Designing a minibinder for a plant cystatin

A tryptophan in a loop near the end of the target chain is the landmark of this site, with aliphatic side chains and a strand edge nearby. The target is a cystatin domain-containing protein from Apioideae, and the binder has 70 residues. Every structure and binding effect described here is computed, not measured.

Target sequence: MAQKYYILILLLSLSSIPGHFSDSAVGRKGLAGGWQAIKNANDPIIQEIGKFAVAAFNLVHNKNLVFQGVIKGETQIVAGTNFRLTISVKDMDVSMNVSINYQATVFDQPWTHTRNLTSFKPM

Starting binder: NNSSKKKNVISAKDIREIQKLFEELFKILKSKGFSEEEIRELLDEVQVYAKQNDIPGARREVEAIKEEIQ

The two are predicted to dock like this:
Amino acid sequence: MAQKYYILILLLSLSSIPGHFSDSAVGRKGLAGGWQAIKNANDPIIQEIGKFAVAAFNLVHNKNLVFQGVIKGETQIVAGTNFRLTISVKDMDVSMNVSINYQATVFDQPWTHTRNLTSFKPM
Amino acid sequence: NNSSKKKNVISAKDIREIQKLFEELFKILKSKGFSEEEIRELLDEVQVYAKQNDIPGARREVEAIKEEIQ
């Protein structure tokens, strides 16, 4: 255990050499998978991410979507957390009686106070 | 054996615990003066367990790192 981290620290020292490692060589794009289905999307932490997504979309696009709830979603652990949520909303510019589903992706990294809406599209 | 397949399912409680582990480790490494690249590499070691929803494994890795950098 401790020897593994000693070896890691040594490798980081070597990685300061130009051209020793490249992003393409470490296969970062190969980790695009790793999405896990959220067992209980009704949990407040998931609902809050959904509310953020709708609010952020409304602000940027001057829309009046009303958050109804997160129906389901997935999460991806990437030194932070990507959420990919199916969100039910009502578009008050269209009809208060019609619910529409959107898929939103939110990157959340609490320790840097970072939360970004990265995708929001109708389903 | 149904327990051998880690279904790609995660609870909100487990998401919370994983985020807390990363936050804990990040704060300690930052306070000890590690570079962003060094922090990322060490978080990646914990991420190996977190991707498998192995919370006990992730916690053991965090504690091992904390002991090593004292």
């Amino acid at each position: 255990m401790a020897q593994k981290y000693y070896i890691l620290i040594l490798l980081l020292s070597l990685s300061s050499i130009p051209g020793h490692f490249s992003d393409s060589a470490v296969g970062r794009k190969g980790l695009a998978g790793g999405w896990q289905a959220i067992k209980n999307a009704n949990d407040p932490i998931i609902q809050e991410i959904g509310k953020f997504a709708v609010a952020a979309f409304n602000l940027v696009h001057n829309k009046n979507l009303v958050f109804q709830g997160v129906i389901k979603g997935e999460t991806q652990i990437v030194a932070g957390t990507n959420f990919r949520l199916t969100i039910s909303v009502k578009d008050m510019d269209v009809s208060m009686n019609v619910s529409i589903n959107y898929q939103a992706t939110v990157f959340d990294q609490p320790w840097t106070h970072t939360r970004n809406l990265t995708s929001f599209k109708p389903m | 054996n149904n327990s051998s397949k880690k279904k790609n399912v995660i609870s909100a409680k487990d998401i919370r615990e994983i985020q807390k582990l990363f936050e804990e480790l990040f704060k300690i490494l930052k306070s000890k003066g590690f570079s962003e690249e060094e922090i990322r590499e060490l978080l990646d070691e914990v991420q190996v367990y977190a991707k498998q929803n192995d919370i006990p494994g992730a916690r053991r890795e965090v504690e091992a790192i904390k002991e090593e950098i004292q």

At the start, binder residues 8 and 10 make backbone hydrogen bonds to the target's Ala37–Lys39 stretch. The binder's second helix runs from target Asp43 past Ile77 to that tryptophan, Trp111, and its third helix reaches target Ile77–Ala79. Mutations are always in the binder, each variant being built on and compared with the running best.

How does Gln19Lys/Glu23Trp affect the bound state? Result: it is predicted to be destabilised. Originally, Gln19 hydrogen-bonds to target Thr81 and Asp108, while Glu23 rests against target Trp111. The variant has no reliable pose. Lost hydrogen bonds or added bulk could be responsible, but this pair cannot separate the two mutations.

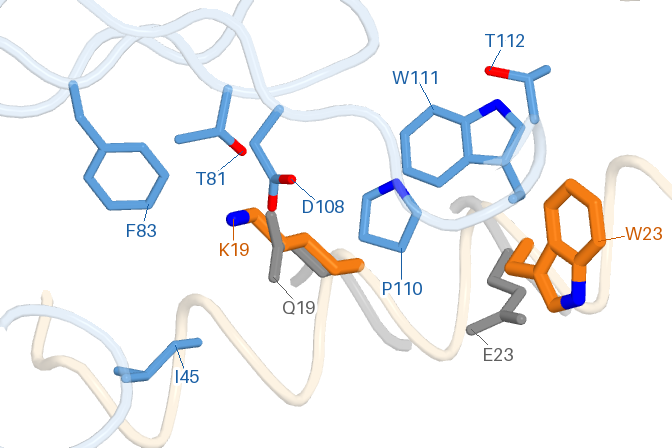
Gln19Lys/Glu23Trp laid onto the earlier pose near target Thr81, Asp108 and Trp111, with old side chains gray, new ones orange and target residues blue. In every panel, a dashed line is a polar contact in that particular model; the text goes by what most predictions agree on, which may be fewer bonds.

Does Asn8Gln reduce the binder's affinity for the target? Result: no, predicted affinity stays about level. The longer amide adds a contact with target Gln36 and keeps the hydrogen bond to target Ala37. That bond joins two backbones, which probably explains the tolerance.

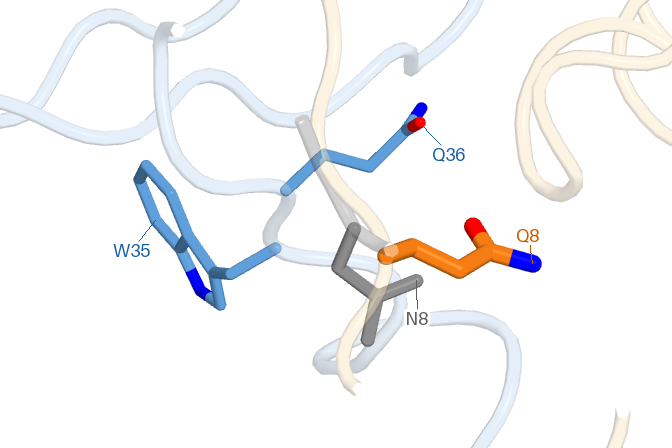
Asn8Gln beside target Trp35 and Gln36.

Is Lys51Ser an upgrade or a downgrade for binding? Result: a predicted upgrade, and the new running best. Lysine in the third helix only grazes target Leu31, Gln36 and Ile77; serine brushes these and Gly33. Binder Gln47 gains a hydrogen bond to the backbone of target Ile77, suggesting that the smaller residue lets the helix settle more closely.

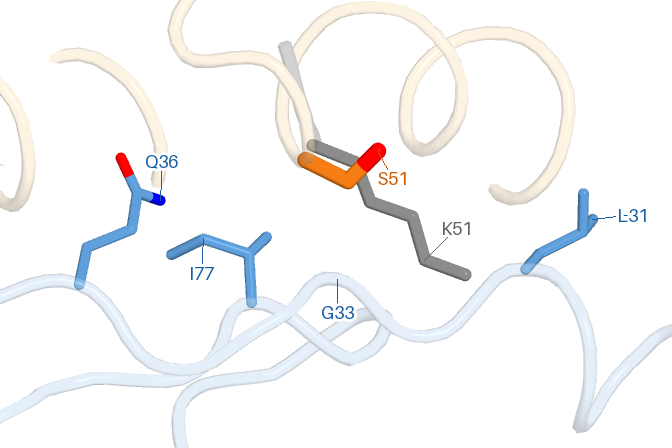
Lys51Ser with target Leu31, Gly33, Gln36 and Ile77.

What happens to affinity with Arg40Leu? Result: predicted affinity falls. Both side chains make only glancing contact with target Arg28, and binder Leu42 gains packing against target Leu11. Removing a charge near another arginine might seem helpful, and the contacts do not explain the decline.

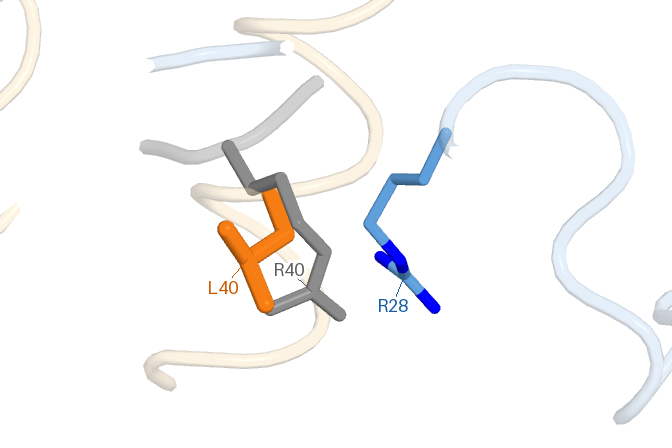
Arg40Leu near target Arg28.

Does the binder bind better with Phe26Ala/Glu41Trp? Result: no, it is predicted to bind worse. Phe26 lies against target Trp111 and Thr112, whereas Glu41 has no stable contact in the running best. The variant yields no dependable pose. Losing the aromatic ring is a plausible cause, though the new tryptophan may contribute.

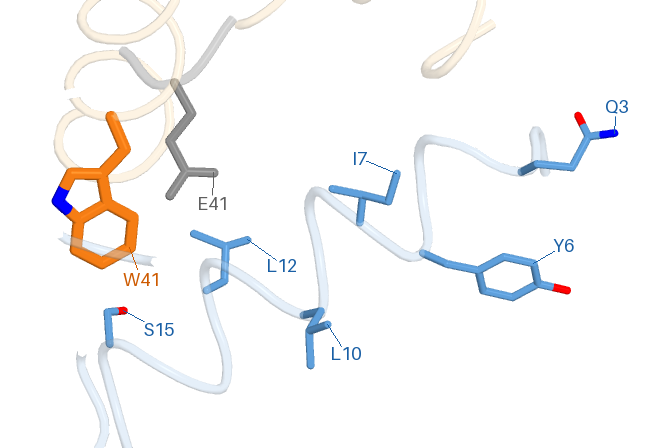
Glu41Trp with target Tyr6, Ile7, Leu10 and Leu12 among the residues drawn.

How would you characterise the impact of Ala50Asp on the bound state? Result: the modelled complex is destabilised. Alanine lightly touches target Ile77; aspartate finds no lasting partner. The binder shifts, picking up contacts with target Ile7 and Leu14, while its Gln47 loses hold of target Ile77 and Val78. A carboxylate probably suits this hydrophobic neighbourhood poorly.

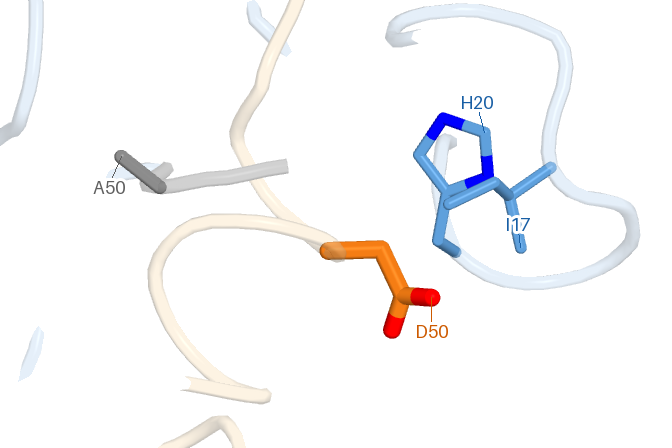
Ala50Asp with the old binder laid onto the new pose, showing target Ile17 and His20.

Does Asn53Trp lower affinity for the target? Result: yes, it is predicted to lower it. Asn53, in a binder loop, just reaches target Gln36, and with tryptophan no trustworthy pose emerges. The large ring may crowd the interface or disturb the loop.

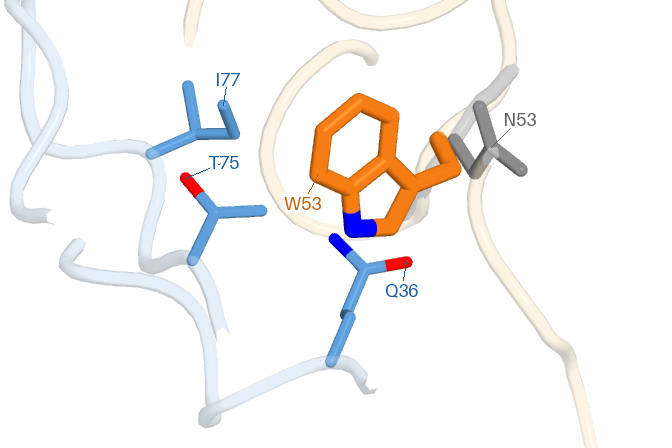
Asn53Trp laid onto the earlier pose beside target Gln36, Thr75 and Ile77.

For binding, is Ile15Met a step up or down? Result: a predicted step down. Isoleucine packs against target Thr75 and Phe83, and methionine also reaches Ile46. However, the pose moves: binder Ile10 leaves target Thr75, and binder Gln19 loses its hydrogen bond to target Asp108. The compact, branched side chain seems to seat the helix better.

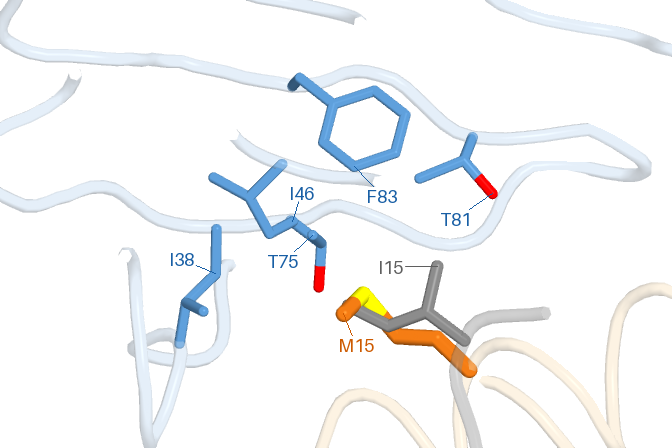
Ile15Met among target Ile38, Ile46, Thr75, Thr81 and Phe83.

How does affinity change with Ala64Ser? Result: predicted affinity holds steady. This position in the fourth helix makes no persistent target contact with either residue, so the added hydroxyl presumably has little to influence.

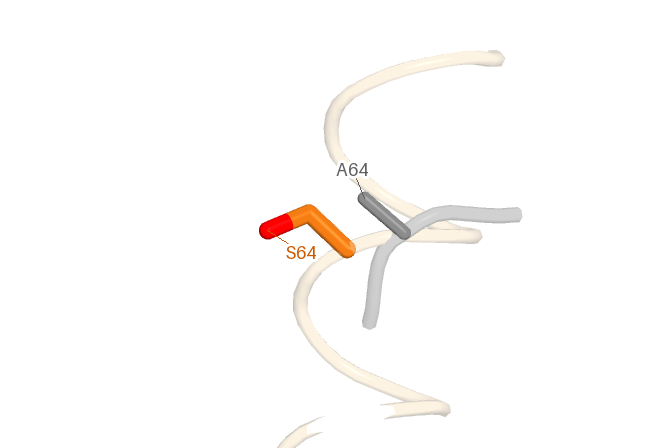
Ala64Ser, with no target residue close enough to be drawn.

Is binding better with Phe26Pro/Gln47Asp? Result: no, it is predicted to be far worse, with no convincing pose. Phe26 had covered target Trp111 and Thr112, and Gln47 had hydrogen-bonded to the backbone of target Leu31, Ile77 and Ala79. Proline removes the ring and can distort a helix, while aspartate cannot donate side-chain hydrogen bonds. Either could account for the loss.

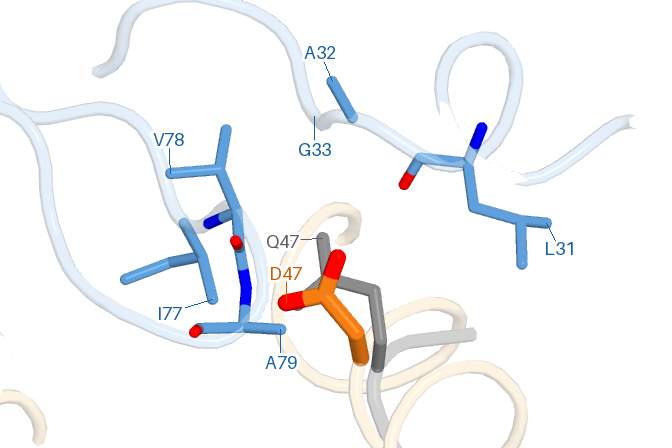
Gln47Asp laid onto the earlier pose near target Leu31, Ile77, Val78 and Ala79.

What does Asn8Asp do to the bound state? Result: its predicted stability is essentially unaltered. The backbone hydrogen bond to target Ala37 survives the added charge. Elsewhere, binder Leu42 picks up target Leu11 without evident benefit.

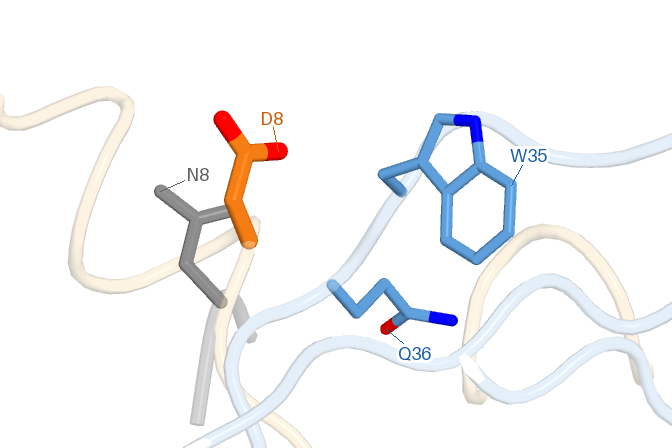
Asn8Asp beside target Trp35 and Gln36.

Does Gln19Lys alone reduce affinity? Result: yes, the prediction drops sharply. Glutamine's hydrogen bonds to target Thr81 and Asp108 and its packing on Pro110 give way to no credible pose. Lysine might be expected to pair with Asp108, but perhaps it is too long for the space. This mutation could by itself explain the earlier Gln19Lys/Glu23Trp outcome.

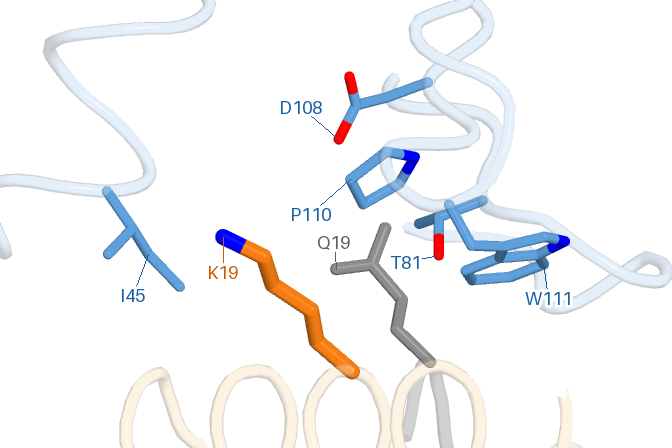
Gln19Lys with target Ile45, Thr81, Asp108, Pro110 and Trp111.

Is Gln19Asp/Phe26Tyr an upgrade or a downgrade? Result: an upgrade in predicted binding, so both mutations are carried forward. The pose shifts, with Tyr26 keeping the aromatic contact with target Trp111 and Thr112. Asp19 still packs on target Pro110, but gives up glutamine's hydrogen bonds and sits near the like-charged target Asp108. The contacts do not explain the gain, and neither mutation can be credited alone.

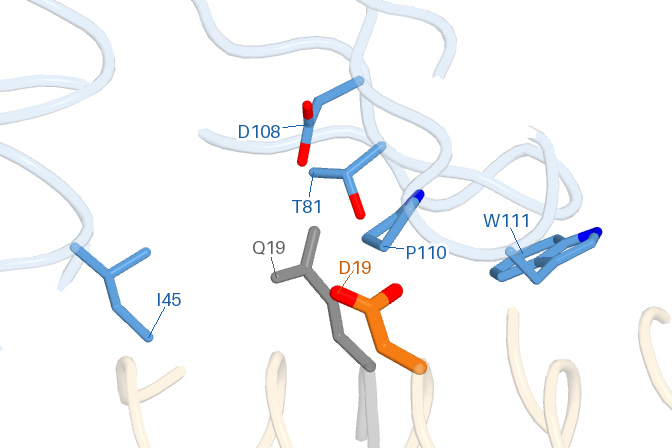
Gln19Asp with target Ile45, Thr81, Asp108, Pro110 and Trp111.

What is the affinity change from Asn8Asp on this running best? Result: predicted affinity barely moves. Asparagine and aspartate again make the same backbone hydrogen bond to target Ala37.

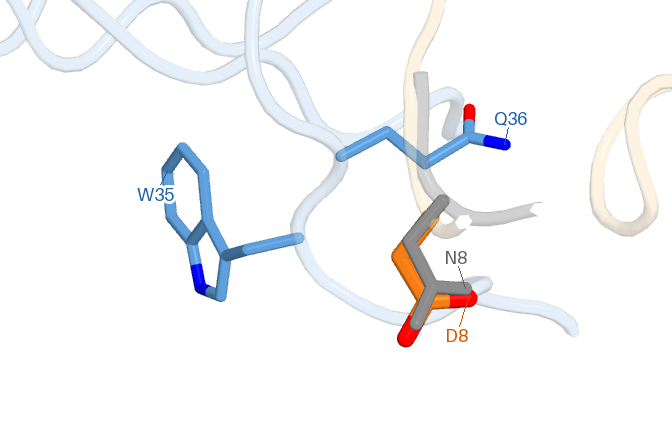
Asn8Asp next to target Trp35 and Gln36.

Does Asn8Ala/Phe22Leu make the binder bind better? Result: no, predicted binding is much worse, and no reliable pose is found. Beforehand, Asn8 bonds to target Ala37 through its backbone, and Phe22 packs against target Ala79 and Trp111. Since position 8 tolerates other changes, the lost ring is the likelier cause, although neither mutation is tested singly.

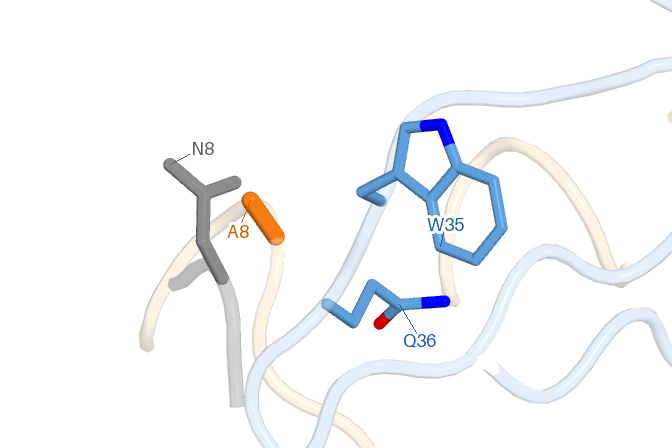
Asn8Ala laid onto the earlier pose beside target Trp35 and Gln36.

How does the bound state respond to Gln47Asn? Result: it is predicted to be greatly stabilised, and this variant becomes the running best. Glutamine hydrogen-bonds to the backbone of target Leu31, Ile77 and Ala79. Asparagine lets go of Leu31, keeps the other two bonds, and packs against target Val78 and Ala79 rather than Ile77 and Val78. The shorter amide may fit this stretch more snugly and with less flexibility to lose.

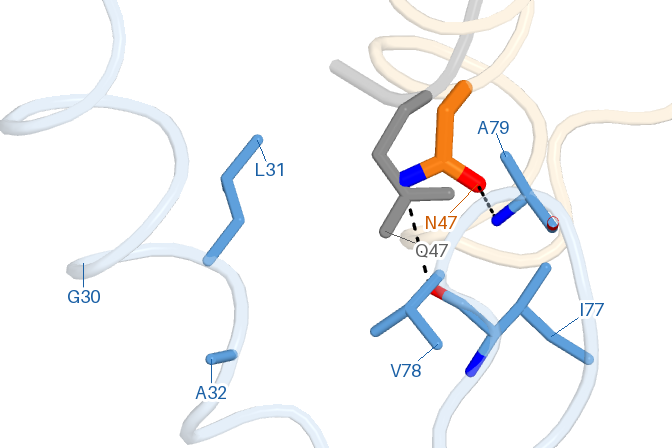
Gln47Asn with target Leu31, Ile77, Val78 and Ala79 among the residues drawn.

Does Asn8Asp reduce affinity in this setting? Result: no, it leaves predicted affinity about as it is, and Asn8 stays. The backbone bond to target Ala37 persists. Binder Asp44 gains a salt bridge with target Arg28, and binder Ser51 trades a hydrogen bond with target Gln36 for one to the backbone of target Leu31, with no clear net effect.

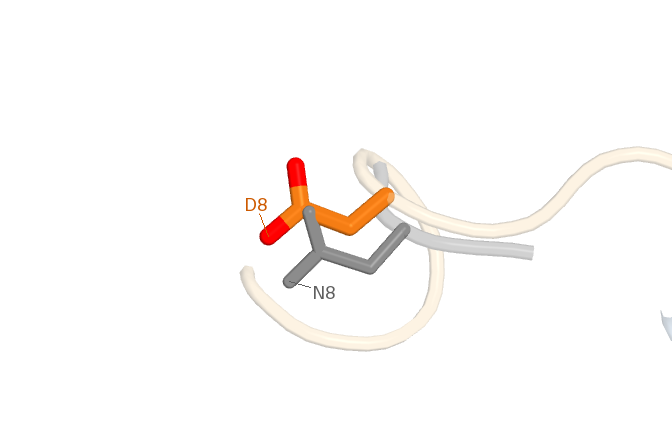
Asn8Asp, with no target residue near enough to be drawn.

The overall best design carries Gln19Asp/Phe26Tyr/Gln47Asn/Lys51Ser. It has a confidently modelled interface and is predicted to bind far better than the starting design.

Final binder: NNSSKKKNVISAKDIREIDKLFEELYKILKSKGFSEEEIRELLDEVNVYASQNDIPGARREVEAIKEEIQ

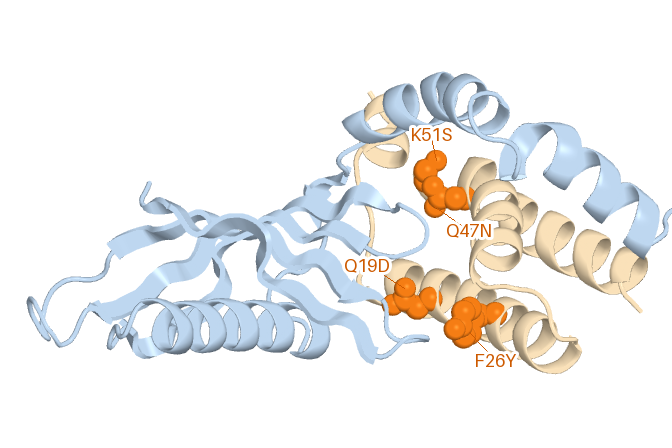
The final complex, with the target pale blue, the binder pale orange and side chains that differ from the start as orange spheres.

For this target, the predictions favor aromatic rings at binder positions 22 and 26 against target Trp111, although these rings are only ever removed alongside another mutation. They favor a short amide at binder position 47 for the backbone of target Ile77 and Ala79, a small residue at 51, and isoleucine over methionine at 15 against target Thr75 and Phe83. Aspartate at 19 is accommodated together with tyrosine at 26, despite nearby target Asp108.

The final model also retains binder Ile10 along the target's strand edge, Ile18 on target Ile77, and a salt bridge from Arg16 to target Asp43, none of them tested by mutation. Binder position 8 bonds through its backbone and accepts asparagine, glutamine or aspartate, while 64 takes alanine or serine. The predictions argue against lysine at 19, leucine at 40, aspartate at 50 and tryptophan at 53.